Target, transcription factor E (HTH TFE/IIEalpha-type domain) from Thermofilum pendens: AHEALAEIAGKMFGDNAKKVMMVLASNVEVSDEDLAKDLKMDPPELRKLLNDLFEARLVKYRRARDENIGWYKYYWRITDEPIQ

Starting nanobody binder, numbered sequentially along the chain: QVQLVESGGGLVQAGGSLRLSCAASGRIFSLDVMGWYRQAPGKQRELVAAIFLDGRTRYGDFVKGRFTISRGNAKNTVYLQMNSLSVEDTAVYYCAASPFAGPPELVRRPEEFFYWGQGTQVTVSS

Here is the predicted structure of the unmutated complex.
């Protein structure tokens, strides 16, 4: 199931999108900061990619204020929703 | 998908004022940052001002206190009050926004903004 979603993401948005989906398949949730580090992507580029995946309903997120950085952290995971 | 529509541009004499507005529409969830960039002929696009969900703001160095960015109550609209305009402020002004931004102190580059308006011309005559 997750492999099929990763293939779809790859076809829609390119190889980095597939890699993001594969990392998310291996974890419960991953922050966008950690994803950028794992994939060696520029953080804004990664966030744009996550936004594309979110608009395609392939991923979802929750956010929490992180008192240490004084801003929001976003945690991403593969959507549970049927794609079709 | 968020659509940004600017208004308020136009022709103004040096020393004058303009107020730019930008409305976001479409699928609106929290927009972490909204702001304005400008691009004059032959120059690179540069940050004018940005405002974040928590109210923090950033301004380009050239602003020198002349411009003020603010955000509407619903957080879907951003305004730029431009005072003491000079001919050097002539440019196309672009509204920009992103639903997911890093910490405000790190947000600087145009790549931080995912949605862009078509731009509105501001022309300052001497």
């Amino acid at each position: 199931a997750h492999e099929a979603l990763a293939e779809i993401a790859g076809k829609m948005f390119g190889d980095n999108a597939k890699k993001v989906m594969m990392v998310l398949a291996s974890n419960v949730e991953v922050s966008d900061e950690d994803l950028a580090k794992d994939l060696k992507m520029d953080p804004p580029e990664l966030r744009k990619l996550l936004n594309d995946l979110f608009e395609a309903r392939l991923v979802k997120y929750r956010r929490a204020r992180d008192e240490n950085i004084g801003w929001y952290k976003y945690y991403w995971r593969i959507t549970d929703e049927p794609i079709q | 998908q968020v659509q940004l529509v600017e208004s308020g541009g136009g022709l103004v004499q040096a020393g004058g004022s303009l107020r730019l507005s930008c409305a976001a529409s479409g699928r609106i969830f929290s927009l972490d940052v909204m702001g304005w960039y400008r691009q004059a002929p032959g120059k690179q696009r540069e940050l004018v001002a940005a405002i974040f969900l928590d109210g923090r703001t950033r301004y380009g160095d050239f602003v020198k206190g002349r411009f003020t960015i603010s955000r509407g109550n619903a957080k879907n609209t951003v305004y730029l009050q431009m005072n003491s305009l000079s001919v050097e402020d002539t440019a196309v002004y672009y509204c920009a926004a992103s639903p997911f931004a890093g910490p405000p102190e790190l947000v600087r580059r145009p790549e931080e903004f995912f949605y862009w308006g078509q731009g509105t011309q501001v022309t300052v005559s001497s």

All structures and binding effects here are predictions from modelled interfaces, not measurements.

## Design 1: D54Y/R109M

Applied to the starting binder, D54Y/R109M is predicted to disfavor binding. In CDR2, D54 rests against target W71, whereas the larger tyrosine lies against target Y72. In CDR3, R109 forms a salt bridge with target D42, and the uncharged methionine finds no lasting partner. Binder L53 and R56 gain contacts, but hydrogen bonds from the binder's A101 backbone to target W71 and from binder Y115 to target N51 disappear. The lost polar contacts may outweigh the gains, though neither substitution is tested alone. The starting binder remains the running best.

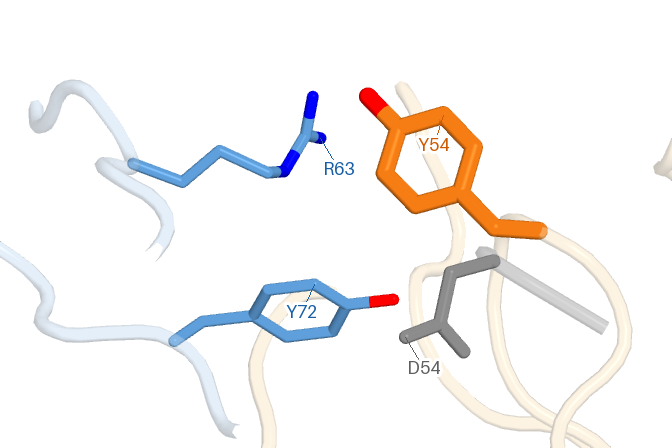
D54Y near target R63 and Y72, with the old binder laid onto the new pose (old side chain gray, new one orange, target residues blue). These views use one predicted model apiece and draw its polar contacts as dashes; the description keeps to bonds found in a majority of the models.

## Design 2: P99R/A101P

With P99R/A101P, the binder is predicted to outperform the running best by a wide margin. In CDR3, P99 only grazes target N51, while arginine reaches along target F54 and forms a salt bridge with target E55. Proline at 101 keeps alanine's backbone hydrogen bond to target W71 and adds packing against that residue. Charge pairing and a snugger, stiffer loop could both contribute. Both substitutions are carried forward.

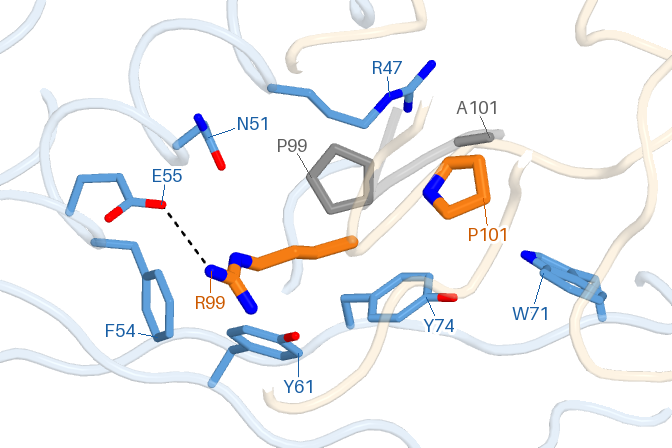
P99R/A101P with target N51, F54, E55 and W71 among the surrounding residues.

## Design 3: E111S

The E111S variant probably engages the target less strongly than the running best, according to the prediction. Both glutamate and serine at this CDR3 position merely brush target P44. Elsewhere, binder R99 gains packing with target Y61, and binder F29 leaves target F54. The local contacts do not explain the likely decline, and E111 stays.

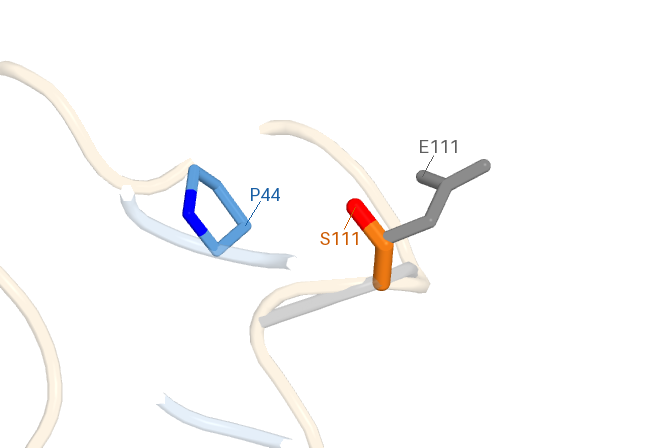
E111S beside target P44.

## Design 4: D32W/F52L

For D32W/F52L, predicted binding deteriorates sharply. D32 in CDR1 makes a salt bridge with target R63 and a hydrogen bond to target Y74. Tryptophan trades both for packing against target R63 and Y72. Leucine at CDR2 position 52 still meets target W71, but without phenylalanine's aromatic face. Binder F29, L53 and D54 also lose packing, while R27, F100 and R109 gain contacts. Removing the acid beside a target arginine is a plausible cost, although F52L may share the blame. Neither is kept.

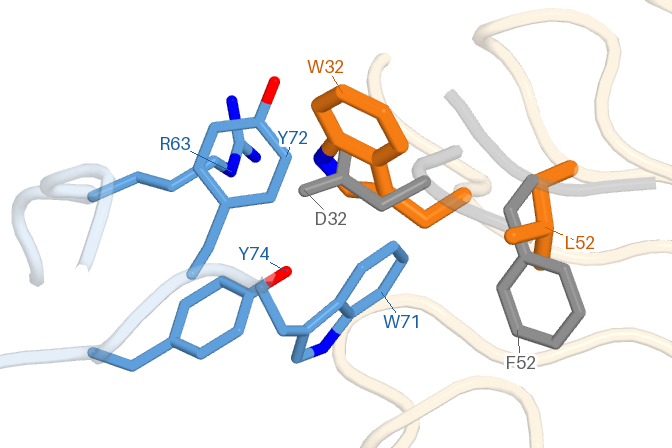
D32W/F52L with target R63, W71, Y72 and Y74.

## Design 5: R27N/Y115N

R27N/Y115N is annotated as reducing predicted affinity. In CDR1, asparagine removes the positive charge that R27 holds near target R57 and adds a hydrogen bond to target E55. In CDR3, however, Y115 hydrogen-bonds to target N51 and E55, and the shorter asparagine makes no stable contact. Binder F29 also loses target F54. The tyrosine's reach to this helix may be worth more than the relief of charge repulsion. The running best is unchanged.

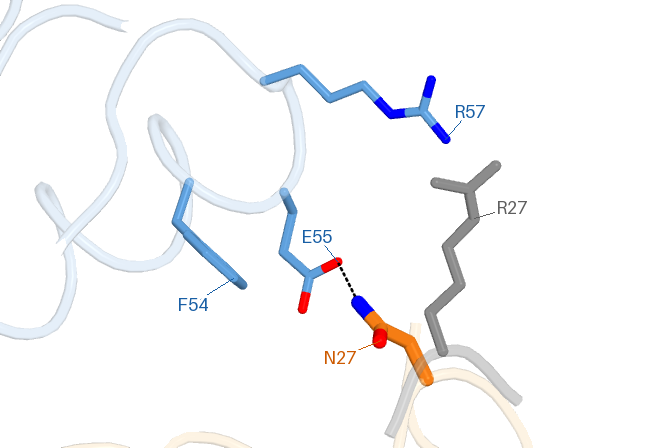
R27N near target F54, E55 and R57.

## Design 6: P101Y/P104L

Assuming the binder acquires P101Y/P104L, the complex is expected to be far less stable. Both CDR3 prolines lie against target W71, and P101 also hydrogen-bonds to it through the backbone. The variant cannot be placed reliably on the target, so its contacts are unknown. Because proline restricts the backbone, replacing two may disrupt the loop shape that fits the tryptophan. Both prolines stay.

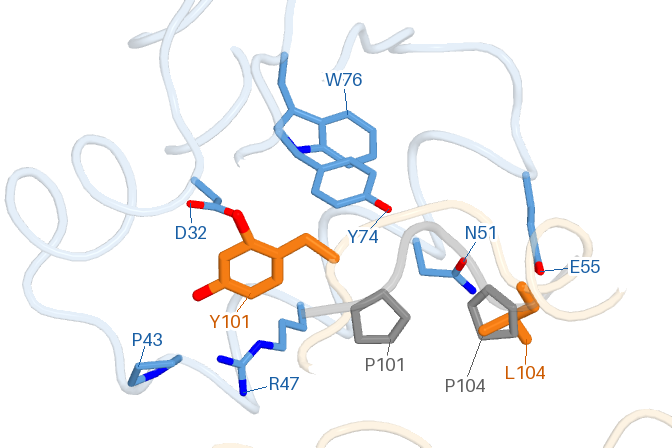
P101Y/P104L, with the old binder laid onto the new pose, among target residues including R47, N51, Y74 and W76.

## Design 7: L53D

Applied to the running best, L53D favors predicted binding. Leucine at this CDR2 position simply leans on target Y72. Aspartate keeps that packing, adds a hydrogen bond to the same tyrosine and forms a salt bridge with target R63. Binder D32 also gains contact with target W71. The target's arginine and tyrosine can both donate hydrogen bonds, which likely makes a carboxylate a better partner than a hydrocarbon of similar size. L53D is carried forward.

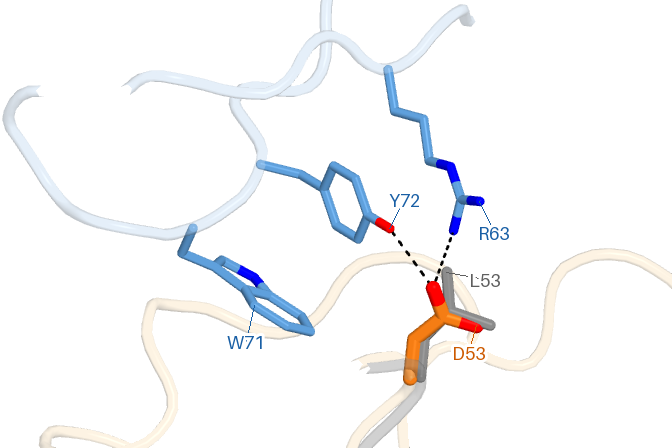
L53D with target R63, W71 and Y72.

## Design 8: P103F/P104I

If P103F/P104I goes ahead, the running best is predicted to remain the better binder. In CDR3, phenylalanine packs against target W71, which P103 only skims, and isoleucine preserves the contact P104 makes with it. Farther away, binder Q1 loses its hydrogen bond and binder R27 its salt bridge to target E55, as CDR1 contacts rearrange. Extra hydrophobic contact may not repay the loss of proline rigidity. The pair is dropped.

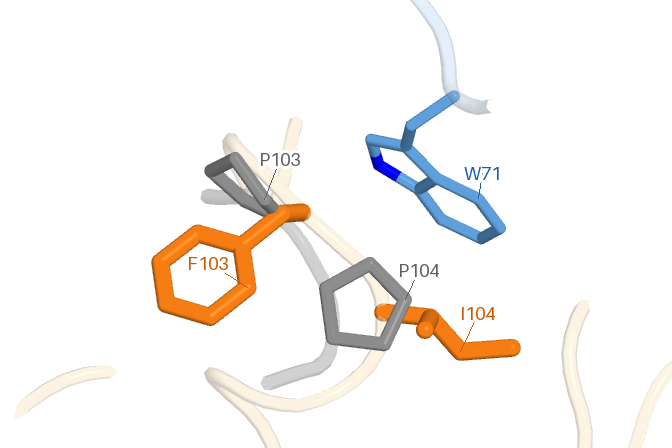
P103F/P104I beside target W71.

## Design 9: S30F/R109H

The S30F/R109H variant is modelled to engage the target far less strongly than the running best. Phenylalanine in CDR1 settles against target Y61, which S30 hardly reaches. Histidine in CDR3, shorter than arginine and mostly neutral, loses the salt bridge to target D42. Among other shifts, binder D53 loses its hydrogen bond to target Y72, and binder D32 its packing with target W71. As in design 1, the result suggests that the R109 salt bridge matters, but both designs include a second substitution. S30 and R109 stay.

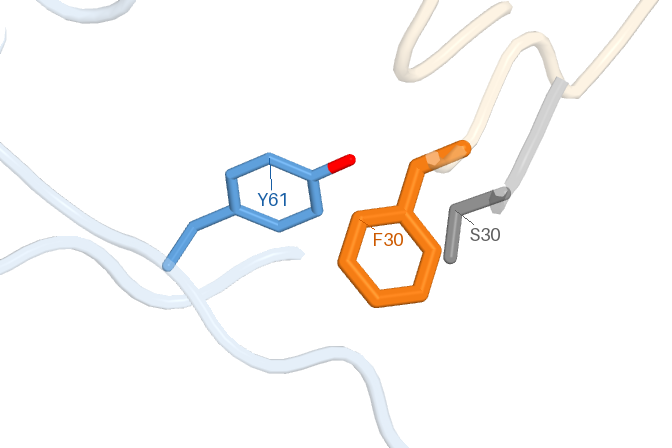
S30F beside target Y61.

## Design 10: D54G/F114V

For D54G/F114V, computed binding improves slightly. Glycine in CDR2 gives up the salt bridge D54 makes with target R65 and its packing against target W71. Valine in CDR3 retains phenylalanine's contacts with target K48 and N51 but not R47. Binder R27 also leaves target F54. These losses do not explain the small gain, though glycine might let CDR2 adopt a less strained turn. Both substitutions are carried forward.

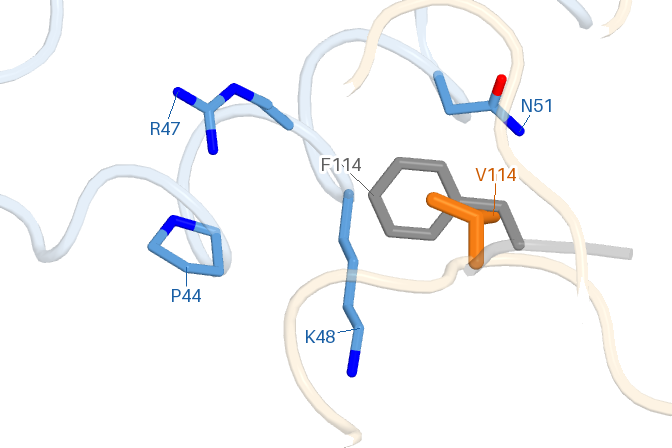
F114V with target P44, R47, K48 and N51.

## Design 11: F52V

The prediction marks F52V as affinity-reducing. Valine still touches target W71, as phenylalanine does, but the packing shifts: binder D53 gains contact with that tryptophan while binder D32 loses it. At target F54, binder R27 takes over from F29. A broad aromatic ring probably fits the target's indole better than a small branched side chain, which is also consistent with design 4 and its F52L. F52 is retained.

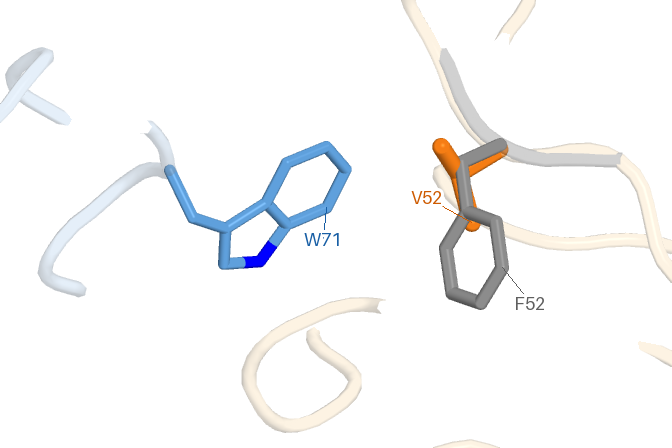
F52V beside target W71.

## Design 12: R58Y/E111D

Should the binder acquire R58Y/E111D, the complex is predicted to be less stable. Neither arginine nor tyrosine at CDR2 position 58 holds a contact with the target. In CDR3, E111 sits at the edge of target P44 and K48, while aspartate packs against that proline and brings its negative charge close to target D42. Binder D53 also loses its hydrogen bond and packing with target Y72. Repulsion and a loosened CDR2 could outweigh packing gained elsewhere, and an indirect effect of R58Y is possible. Neither is adopted.

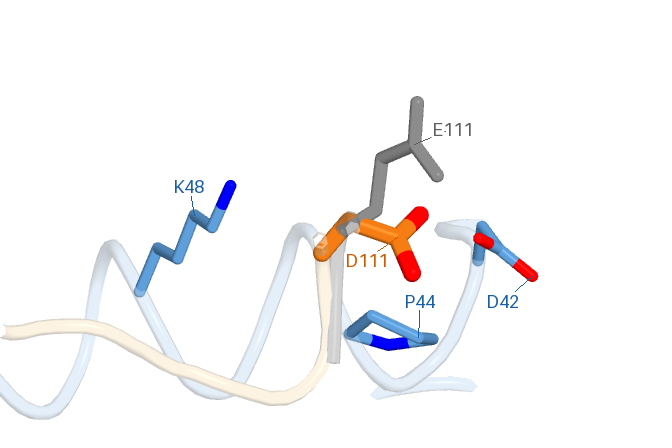
E111D near target D42, P44 and K48.

## Design 13: V114A

Applied to the running best, V114A is predicted to be roughly binding-neutral. Valine contacts target K48 and N51, while alanine reaches only the asparagine. Binder R27 again replaces F29 against target F54. Together with design 10, this suggests that bulk at position 114 adds little. With no clear gain, V114 stays.

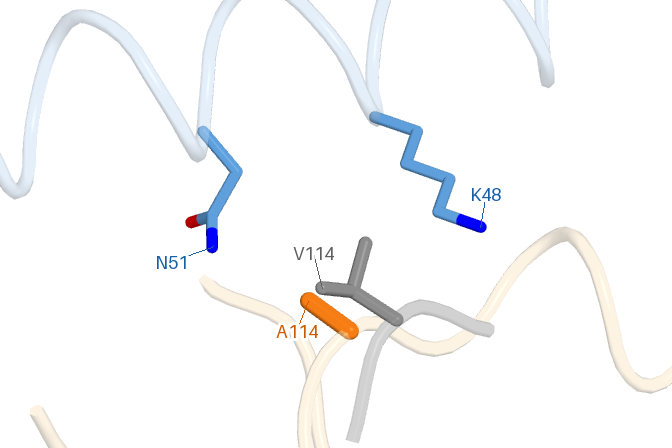
V114A with target K48 and N51.

## Design 14: F100L

If F100L is made, the running best is expected to be much the better binder. F100 in CDR3 nestles between target helix residues R47, L50 and N51 and target strand residues Y61, Y74 and W76. Leucine keeps only target R47, Y74 and W76. Binder P101 also loses its backbone hydrogen bond to target W71, and binder F29 its contact with target F54. The smaller, nonaromatic side chain seems to underfill this pocket and unsettle the adjoining loop. F100 is kept.

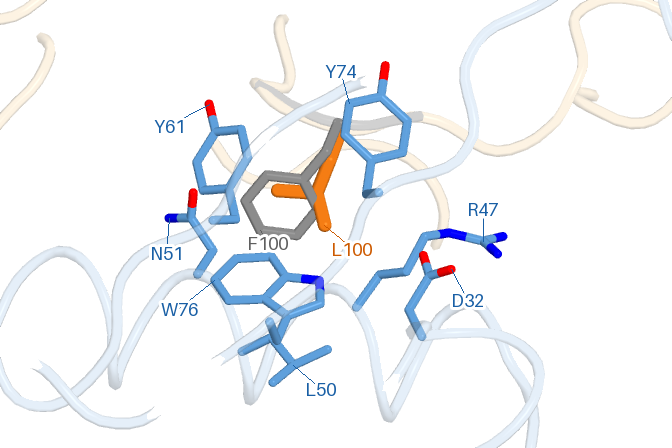
F100L among target R47, L50, N51, Y61, Y74 and W76.

## What the predictions favor

The overall best is design 10, which carries L53D/D54G/P99R/A101P/F114V and is predicted to bind far better than the starting nanobody.

Final sequence: QVQLVESGGGLVQAGGSLRLSCAASGRIFSLDVMGWYRQAPGKQRELVAAIFDGGRTRYGDFVKGRFTISRGNAKNTVYLQMNSLSVEDTAVYYCAASRFPGPPELVRRPEEFVYWGQGTQVTVSS

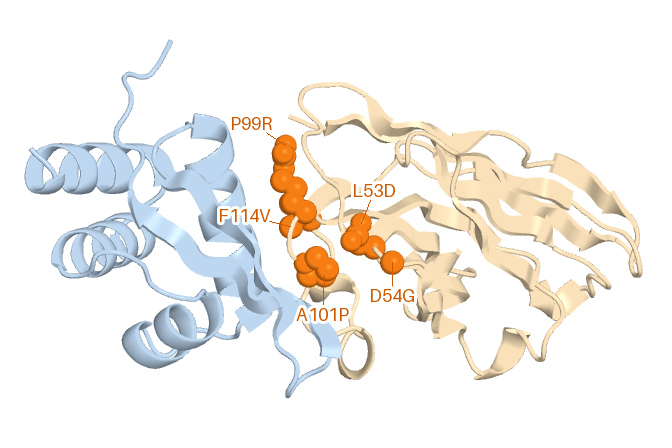
The whole final complex, with the target pale blue, the binder pale orange and the side chains that differ from the start as orange spheres.

The predictions favor a binder with two hydrophobic anchors. One is phenylalanine at 100, filling the pocket between the target's helix and its aromatic strand residues. The other surrounds target W71 with binder F52, P101 and P104, supported by backbone hydrogen bonds from positions 101 and 102.

Around these anchors, they favor complementary polar side chains. Aspartates at binder 32 and 53 pair with target R63 and hydrogen-bond to target Y74 and Y72, respectively. Binder R99 and Y115 reach target N51 and E55, and binder R109 pairs with target D42. Of these, only D53 is tested alone. Binder E112 also pairs with target R47 but is never varied.

Small side chains appear sufficient at binder 54 and 114. The predictions argue against shrinking the aromatic rings at 52 and 100. Less directly, since the substitutions come in pairs, they also disfavor replacing the prolines around target W71, giving up the salt bridges to target R63 and D42, or moving an acid close to target D42.